# Mutations in an antibody Fv against a Streptosporangiaceae carrier domain

The target is a carrier domain-containing protein from Streptosporangiaceae.

Target sequence: MGSVTTLTDQIREIWEEVLGISPIDDHDDVFDLGGHSLTITQIIVRMRKRLGVEVELDDFFDNPTIAGIVKLLGDD

Starting Fv: VH: QVQLVQSGAEVKKPGASVKVSCKAFGYNFLGGVIHWVRQAPGQGLEWVGDITTIRGSPKYAQKFQGRVTMTRDTSISTAYMELSRLRSDDTAVYYCARYTEQIKEAGLAVWGQGTMVTVSS VL: DIQMTQSPSSVSASVGDRVTIACRASQDVSNELNWYQQRPGKAPQLLIYAASSLHSGVPSRFSGSGSGTDFTLTINSLQPEDFATYYCQQDLGTPYTFGGGTKLEIK

The predicted pose of the binder on its target:
């Protein structure tokens, strides 16, 4: 029995930790979940520190969902 | 077991450059971030910068901007820190470090053994 | 840059004592605060991450508390192996600055 955590799963865990909400749907808009400057900064920093992936604040405005962010990172 | 192994001690003259290596063992090097932290003799810890391993994207403390270059070679699971225009107050042990593979943990859980860099005339 | 001010700079204590070490950030770092132990001649070791979470394998006599700007590391019932230097570090914003350290000495 193997355990493989996807990038989407890892990003969802970070959003859930920071926003204090669980479960978060991959198509939930971060701003509708109560995201604001400090919490989005925490999400961005945790994504880089833990996963090594880089997202800018502007990317959240254009791609405000987990699915959108994952798709953006996959285009890299 | 997860391990970071650094290159050996270096003695340099002021004005020279030094390049310290940090080789990863026992985990997938791709993903995450390698941090560099230094400690002058008898002093505290000072964050120098870090680099993402997949994209090779560095961030540096402003104090070192323009003198430090961080790179990595994914084919040999190795990160590098190069510090140029060395001066005597760059004398320190230089550590590489990283977070654990467990996503829910944070903080620098894995440290290299340190590389002493001595800058003297 | 976010400055981290740590106090006291040194403390003498006996085995069995309870010790507290303070760390103050110059601005709000939420819970992005880590604690490290460093024994002489060794690399630092992570104790606490996210202000209050124990790193795997760290004894339960270590605890962390605080949020925002004021943080505390507590060691209950000091053991001989706890005599070391302790550092806090914020990791909300680069540079991920450390406190100046607190040297804990046996008395």
């Amino acid at each position: 029995m193997g355990s493989v955590t996807t990038l989407t799963d890892q990003i969802r865990e970070i959003w859930e930790e920071v926003l204090g909400i669980s479960p978060i749907d991959d198509h939930d808009d971060v701003f509708d979940l109560g995201g604001h400057s400090l919490t989005i900064t925490q999400i961005i920093v945790r994504m880089r520190k833990r996963l090594g992936v880089e997202v800018e604040l502007d990317d959240f405005f254009d791609n405000p969902t987990i699915a959108g962010i994952v798709k953006l990172l996959g285009d890299d | 077991q997860v391990q970071l192994v650094q290159s050996g001690a270096e003695v340099k003259k002021p004005g020279a450059s030094v390049k310290v290596s940090c080789k990863a063992f026992g985990y997938n090097f791709l993903g995450g971030v390698i941090h560099w932290v230094r400690q002058a003799p008898g002093q505290g810890l000072e964050w120098v910068g870090d680099i993402t391993t997949i994209r090779g994207s560095p961030k540096y403390a402003q104090k070192f901007q323009g003198r430090v270059t961080m790179t990595r070679d994914t084919s040999i699971s190795t990160a590098y820190m190069e510090l140029s225009r060395l001066r005597s107050d760059d004398t320190a042990v230089y550590y590489c470090a990283r977070y654990t593979e467990q996503i829910k943990e944070a903080g620098l859980a894995v440290w290299g053994q340190g590389t002493m860099v001595t800058v003297s005339s | 840059d976010i400055q981290m001010t740590q106090s006291p700079s040194s403390v003498s204590a006996s085995v069995g004592d309870r010790v507290t070490i303070a760390c103050r950030a110059s601005q709000d770092v939420s819970n992005e605060l880590n604690w490290y132990q460093q024994r002489p001649g060794k690399a630092p070791q992570l104790l606490i991450y996210a202000a209050s979470s124990l790193h795997s394998g760290v004894p339960s006599r270590f605890s962390g508390s605080g949020s925002g700007t004021d943080f505390t590391l507590t060691i209950n019932s000091l053991q001989p192996e706890d005599f070391a230097t302790y550092y806090c570090q914020q990791d909300l914003g680069t540079p991920y600055t450390f406190g100046g350290g607190t040297k804990l000495e046996i008395k």

Every structure and binding effect described here is computed, not measured.

## H:Thr52→Tyr

H:Thr52, in CDR-H2, rests against Arg48, Gly52 and Glu54, where a target helix runs into a loop. (H: and L: mark the antibody chains, each numbered sequentially; target residues have no prefix.) With tyrosine here, the design is predicted to bind far worse than the starting Fv, which serves as the reference. No reliable pose emerges, but the ring is probably too large for the space that threonine occupies.

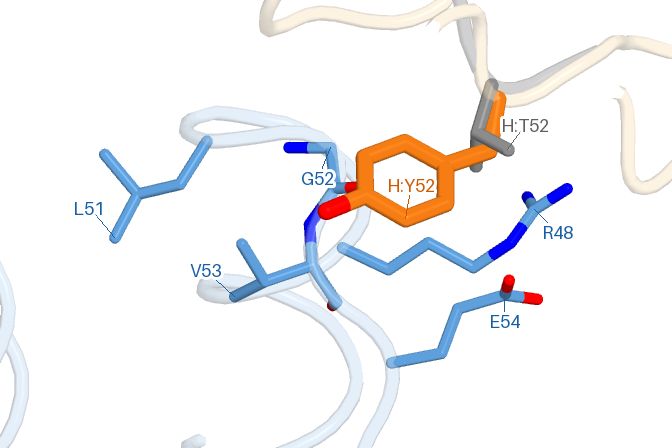
H:Thr52→Tyr laid onto the reference pose near Arg48, Gly52 and Glu54, with the old side chain gray, the new one orange and target residues blue. The close-ups each come from a single predicted structure, whose polar contacts are dashed; the text counts only contacts that most of the models share.

## L:Glu32→Leu / L:Tyr96→Lys

L:Glu32 in CDR-L1 hydrogen-bonds to Gln42 and forms salt bridges with Arg46 and Lys49, while L:Tyr96 in CDR-L3 lies against Lys49. Predicted binding is far worse, and the complex cannot be modelled with confidence. Removing an acid and adding a base beside this positively charged helix could both be costly, though their effects cannot be separated.

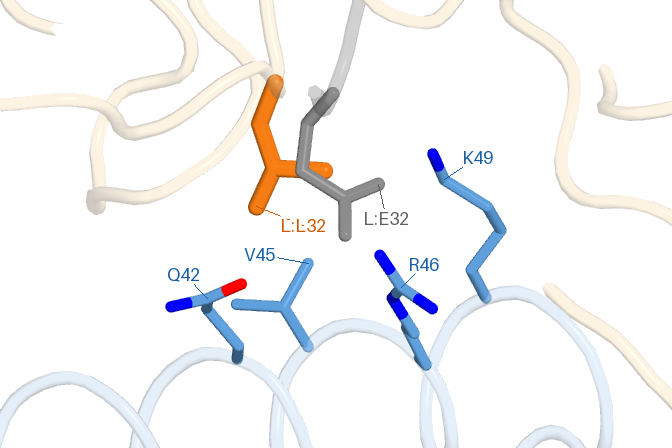
L:Glu32→Leu with Gln42, Val45, Arg46 and Lys49.

## L:Glu32→Arg

This mutation reverses the charge of the glutamate that engages Gln42, Arg46 and Lys49. The design is predicted to bind far worse. There is no trustworthy pose to inspect, but arginine would be expected to turn attraction to Arg46 and Lys49 into repulsion.

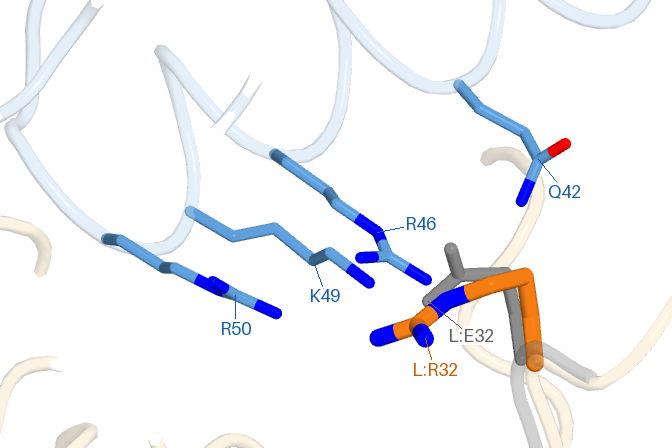
L:Glu32→Arg laid onto the reference pose beside Gln42, Arg46, Lys49 and Arg50.

## H:Ser57→Phe

H:Ser57 in CDR-H2 has a backbone hydrogen bond with Arg48 and also hydrogen-bonds to Glu54. The phenylalanine design is predicted to bind worse. The backbone bond survives and L:Leu92 picks up Leu38, but the ring merely leans on Glu54. Leaving that carboxylate with a nonpolar neighbour in place of a hydrogen-bond partner is the likely cost.

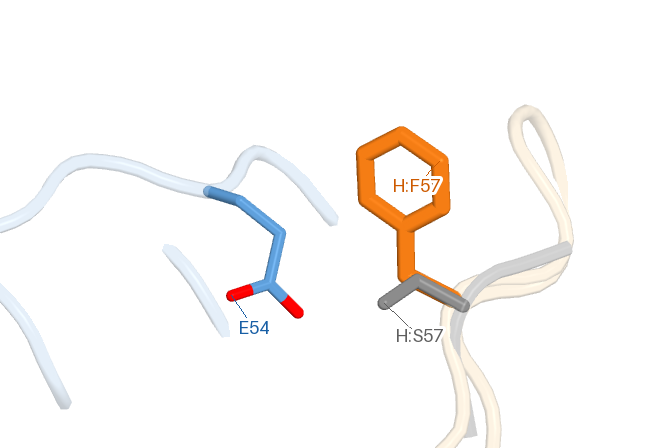
H:Ser57→Phe beside Glu54.

## H:Ser57→Arg

Here the serine bonded to Arg48 and Glu54 becomes long and positively charged. Predicted binding is essentially unchanged. Arginine keeps the backbone bond and lies along Glu54 in a salt bridge, while L:Glu32 settles against Gln42. An ion pair made by so flexible a side chain may be worth no more than the hydrogen bond it replaces.

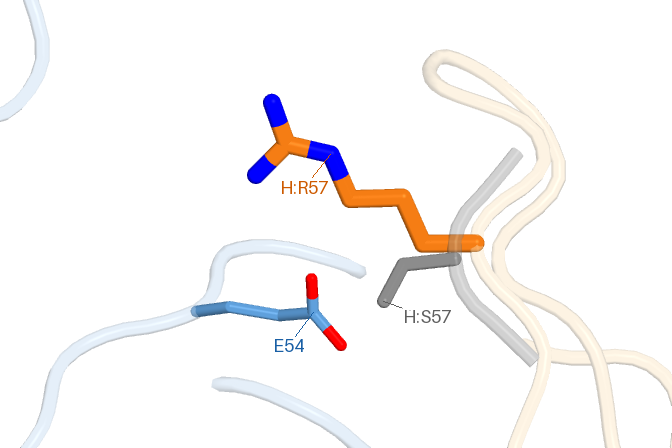
H:Ser57→Arg beside Glu54.

## H:Glu105→Lys

H:Glu105 in CDR-H3 only grazes Arg50. With its charge reversed, the design is predicted to bind about as well as the reference. Lysine is just as loosely associated with Arg50, which suggests that neither side chain engages it closely enough for charge to matter much.

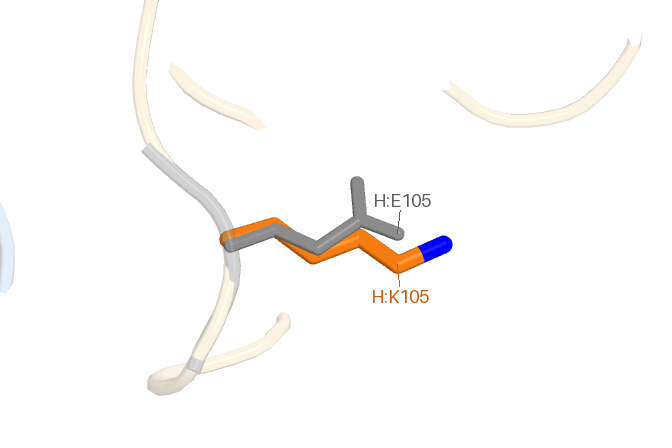
H:Glu105→Lys, with no target residue near enough to be drawn.

## L:Asp91→Gln

L:Asp91 in CDR-L3 sits against Lys49, holding it with a salt bridge and a backbone hydrogen bond. Glutamine leaves predicted binding about the same. It still touches Lys49 and hydrogen-bonds to it, while L:Glu32 gains packing with Gln42 and L:Leu92 with Leu38. A neutral polar partner for the lysine seems sufficient here.

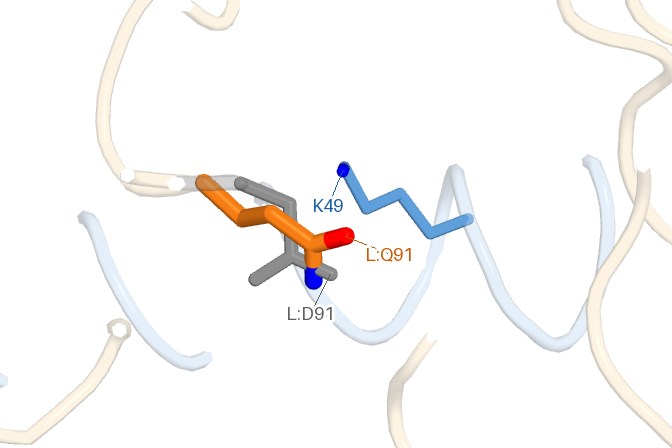
L:Asp91→Gln beside Lys49.

## H:Ser57→Glu / H:Tyr99→Asp

Acids replace both H:Ser57, the partner of Arg48 and Glu54, and H:Tyr99 in CDR-H3, which lies against Lys49 and Arg50. The design is predicted to bind neither better nor worse.

H:Asp99 forms a salt bridge with Lys49. H:Glu57 keeps the backbone bond but puts its charge next to Glu54, which now pairs with H:Lys59. Meanwhile H:Thr52 loses Glu54, and H:Ile103 loses Ile14 and Leu51. Gains and losses may cancel, although neither mutation is tested alone.

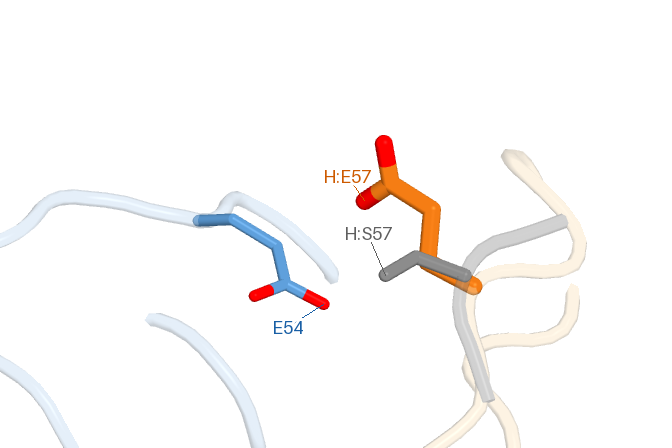
H:Ser57→Glu beside Glu54.

## H:Gly32→Ile / L:Glu32→Arg

H:Gly32 in CDR-H1 makes a main-chain hydrogen bond to the backbone of Leu51. It becomes isoleucine, and arginine again replaces the glutamate facing Gln42, Arg46 and Lys49. This pair is predicted to bind far worse and yields no dependable pose. The arginine alone is enough for such a result, so we learn little about the isoleucine.

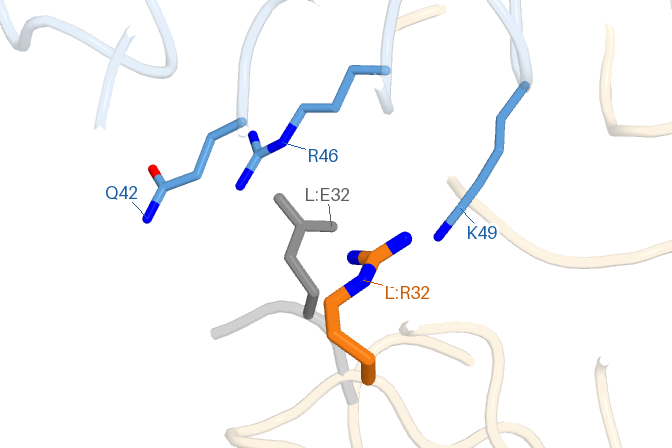
L:Glu32→Arg with Gln42, Arg46 and Lys49.

## H:Asp50→Trp / H:Tyr99→Glu

H:Asp50 in CDR-H2 forms a salt bridge with Arg48, and H:Tyr99 contacts Lys49 and Arg50. Changing both makes predicted binding worse.

The Fv shifts on the target, with H:Trp50 against Arg48 and Gly52 and H:Glu99 paired with Arg50. H:Thr100 and H:Gln102 gain backbone hydrogen bonds to Arg50, but H:Val33 leaves Lys49 and H:Thr52 leaves Arg48 and Glu54. Putting a bulky ring in place of Arg48's counter-charge could explain the shift, though this design alone cannot assign the blame.

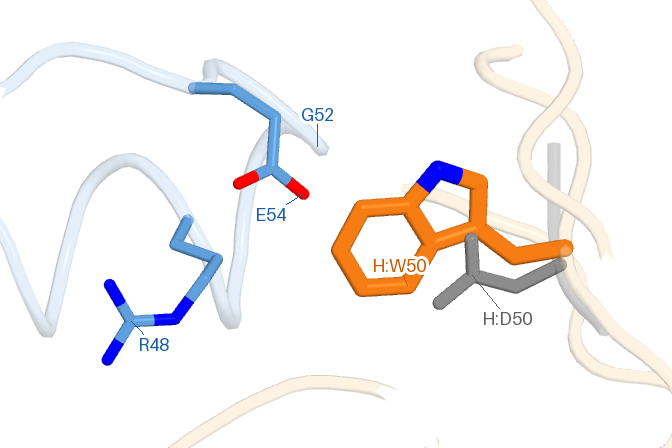
H:Asp50→Trp with Arg48, Gly52 and Glu54, the reference Fv laid onto the new pose.

## H:Asp50→Tyr

Now only the aspartate paired with Arg48 changes. The design is predicted to bind worse, and again the pose moves. Tyrosine touches Gly52, the salt bridge is gone, and H:Val33 and H:Thr52 lose the same contacts as before. New contacts, including H:Ile54 with Leu7 and H:Arg55 with Leu73, apparently do not compensate. Both aromatic replacements suggest that a small acid here helps seat the heavy chain on Arg48.

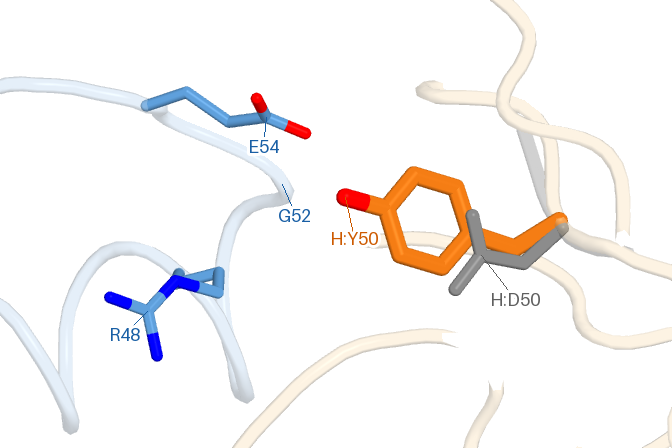
H:Asp50→Tyr with Arg48, Gly52 and Glu54, the reference Fv laid onto the new pose.

## H:Ser57→Thr

Threonine adds a methyl group to the serine that bonds with Arg48 and Glu54. No real change in binding is predicted. The hydrogen bonds persist, with some added packing against Glu54, so the hydroxyl presumably does the same job in either residue.

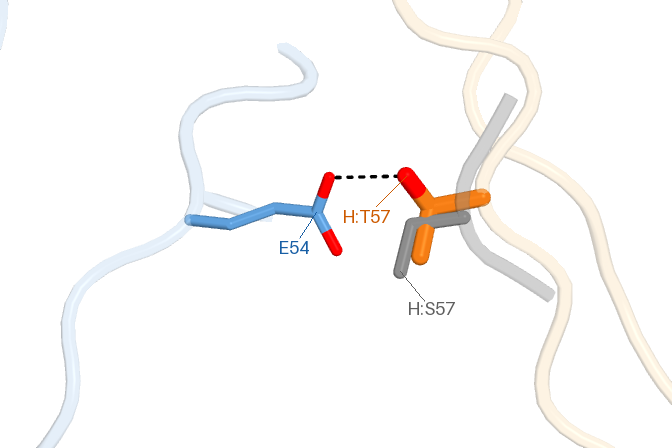
H:Ser57→Thr beside Glu54.

## H:Ser57→Asn

Asparagine offers Glu54 an amide where serine offers a hydroxyl. This design is predicted to bind much like the reference. It preserves the bonds to Arg48 and Glu54 and rests against the latter, while L:Ser30 reaches Leu38. Among the single mutations at this position, a polar partner for Glu54 seems to matter more than size.

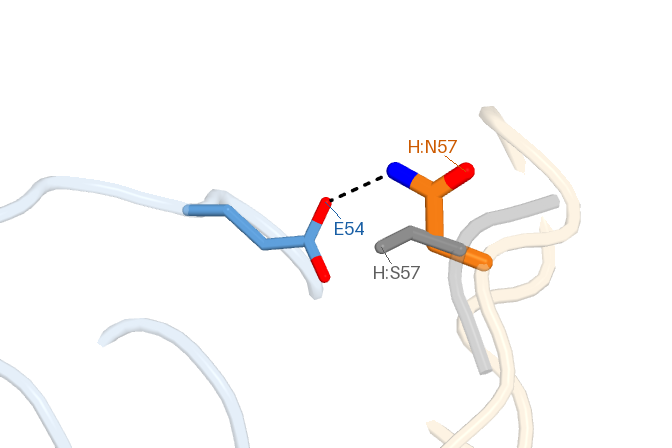
H:Ser57→Asn beside Glu54.

## H:Gly31→Glu / L:Asp91→Arg

H:Gly31 in CDR-H1 just brushes Leu51, whereas L:Asp91 is paired with Lys49. The double mutant is predicted to bind far worse, and its placement on the target is uncertain. Since glutamine is tolerated in place of L:Asp91, losing the acid is an unlikely explanation on its own. A large cation facing Lys49 is more suspect, but H:Glu31 may contribute.

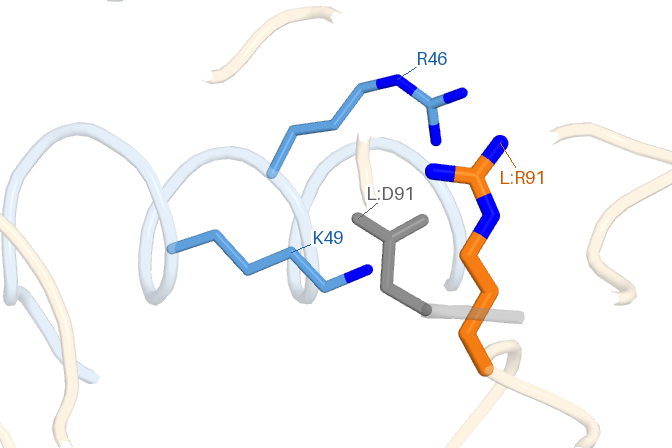
L:Asp91→Arg with Arg46 and Lys49.

## H:Tyr99→Glu

The tyrosine lying against Lys49 and Arg50 becomes glutamate, this time with H:Asp50 intact. The design is predicted to bind better and replaces the starting Fv as the reference.

H:Glu99 lies against Lys49 and forms a salt bridge with it. The lysine in turn gives up its bridge to L:Glu32 and its backbone bond with L:Asp91. H:Thr52 loses Glu54, while the light chain gains packing on Gln42 and Leu38. An acid probably complements Lys49 better than the ring does. The earlier designs with an acid here also change H:Ser57 or H:Asp50, which may mask the benefit.

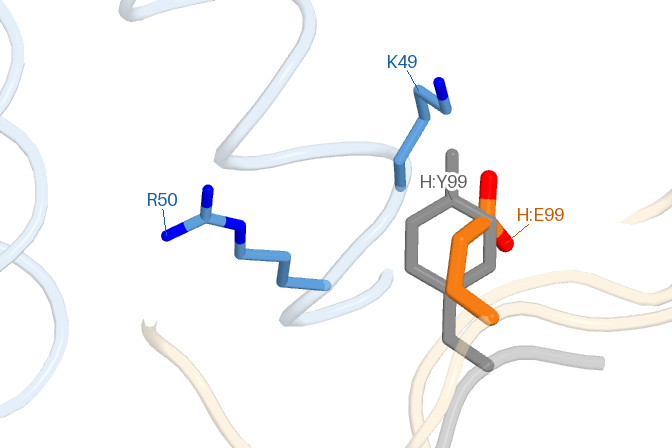
H:Tyr99→Glu with Lys49 and Arg50.

## H:Glu105→Trp

With H:Glu99 in place, tryptophan replaces the CDR-H3 glutamate that hardly reaches Arg50. Predicted binding is better, and this design becomes the reference.

The indole packs against Arg50, and the neighbouring contacts rearrange. H:Lys104 takes over the backbone hydrogen bond to Arg50 from H:Ile103 and forms a salt bridge with Glu17. Given that lysine at position 105 makes no difference, the gain probably comes from offering the arginine a broad aromatic surface more than from removing the acid.

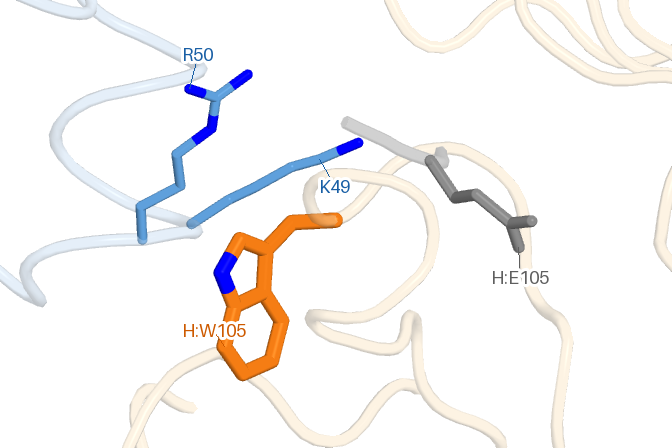
H:Glu105→Trp with Lys49 and Arg50, the earlier Fv laid onto the new pose.

## H:Gly31→Lys / H:Ala106→Glu

In the reference, which now carries H:Glu99 and H:Trp105, neither H:Gly31 in CDR-H1 nor H:Ala106 in CDR-H3 touches the target consistently. With both mutated, the design is predicted to bind better, and both changes are kept.

H:Glu106 forms salt bridges with Arg46 and Arg50, which appear to outweigh its closeness to the like-charged Glu17. H:Lys31 finds no stable partner. The contacts point to the glutamate, but without the single mutants the gain belongs to the pair.

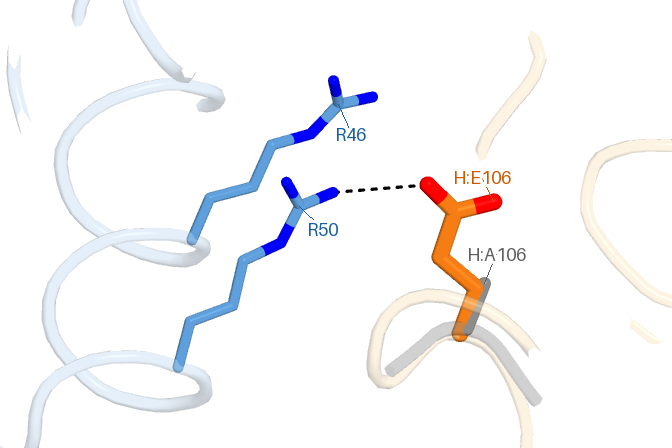
H:Ala106→Glu with Arg46 and Arg50.

## H:Gly31→Lys / H:Tyr99→Glu / H:Glu105→Trp / H:Ala106→Glu

The best design of the series carries these four heavy-chain mutations. It is predicted to bind far better than the starting Fv, and its interface is modelled with confidence.

Its sequence: VH: QVQLVQSGAEVKKPGASVKVSCKAFGYNFLKGVIHWVRQAPGQGLEWVGDITTIRGSPKYAQKFQGRVTMTRDTSISTAYMELSRLRSDDTAVYYCARETEQIKWEGLAVWGQGTMVTVSS VL: DIQMTQSPSSVSASVGDRVTIACRASQDVSNELNWYQQRPGKAPQLLIYAASSLHSGVPSRFSGSGSGTDFTLTINSLQPEDFATYYCQQDLGTPYTFGGGTKLEIK

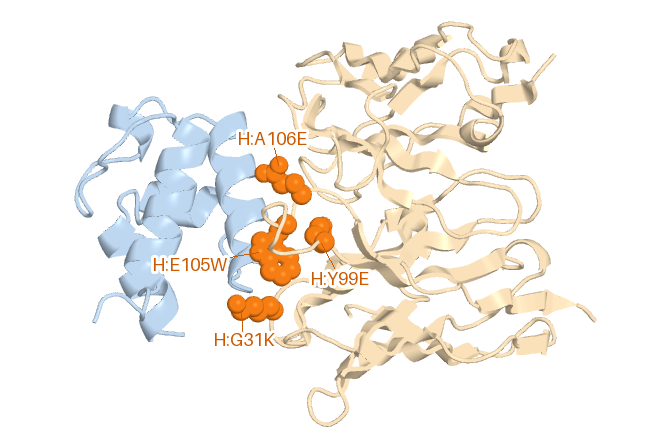
The whole complex, with the target pale blue, the Fv pale orange and the side chains that differ from the start as orange spheres.

## What this target wants from a binder

The predictions favor acids placed around the basic helical stretch from Arg46 to Arg50. H:Asp50 pairs with Arg48, H:Glu99 and L:Asp91 with Lys49, L:Glu32 with Arg46, and H:Glu106 with Arg46 and Arg50. In the starting Fv, neutral glutamine can stand in for L:Asp91.

Around these charges, the models favor close packing: aromatic H:Trp105 on Arg50, L:Tyr96 and H:Val33 on Lys49, compact H:Thr52 on Arg48, and L:Leu92 on Leu38, Thr41 and Gln42. The target's own acids are met by H:Lys104 at Glu17 and H:Ser57 at Glu54, where threonine, asparagine or arginine serves about as well as serine.

The predictions argue against a positive charge in place of L:Glu32, and against aromatic rings in place of H:Asp50, H:Thr52 or H:Ser57. Basic replacements for L:Asp91 and L:Tyr96 also look best avoided, though that evidence comes only from double mutants.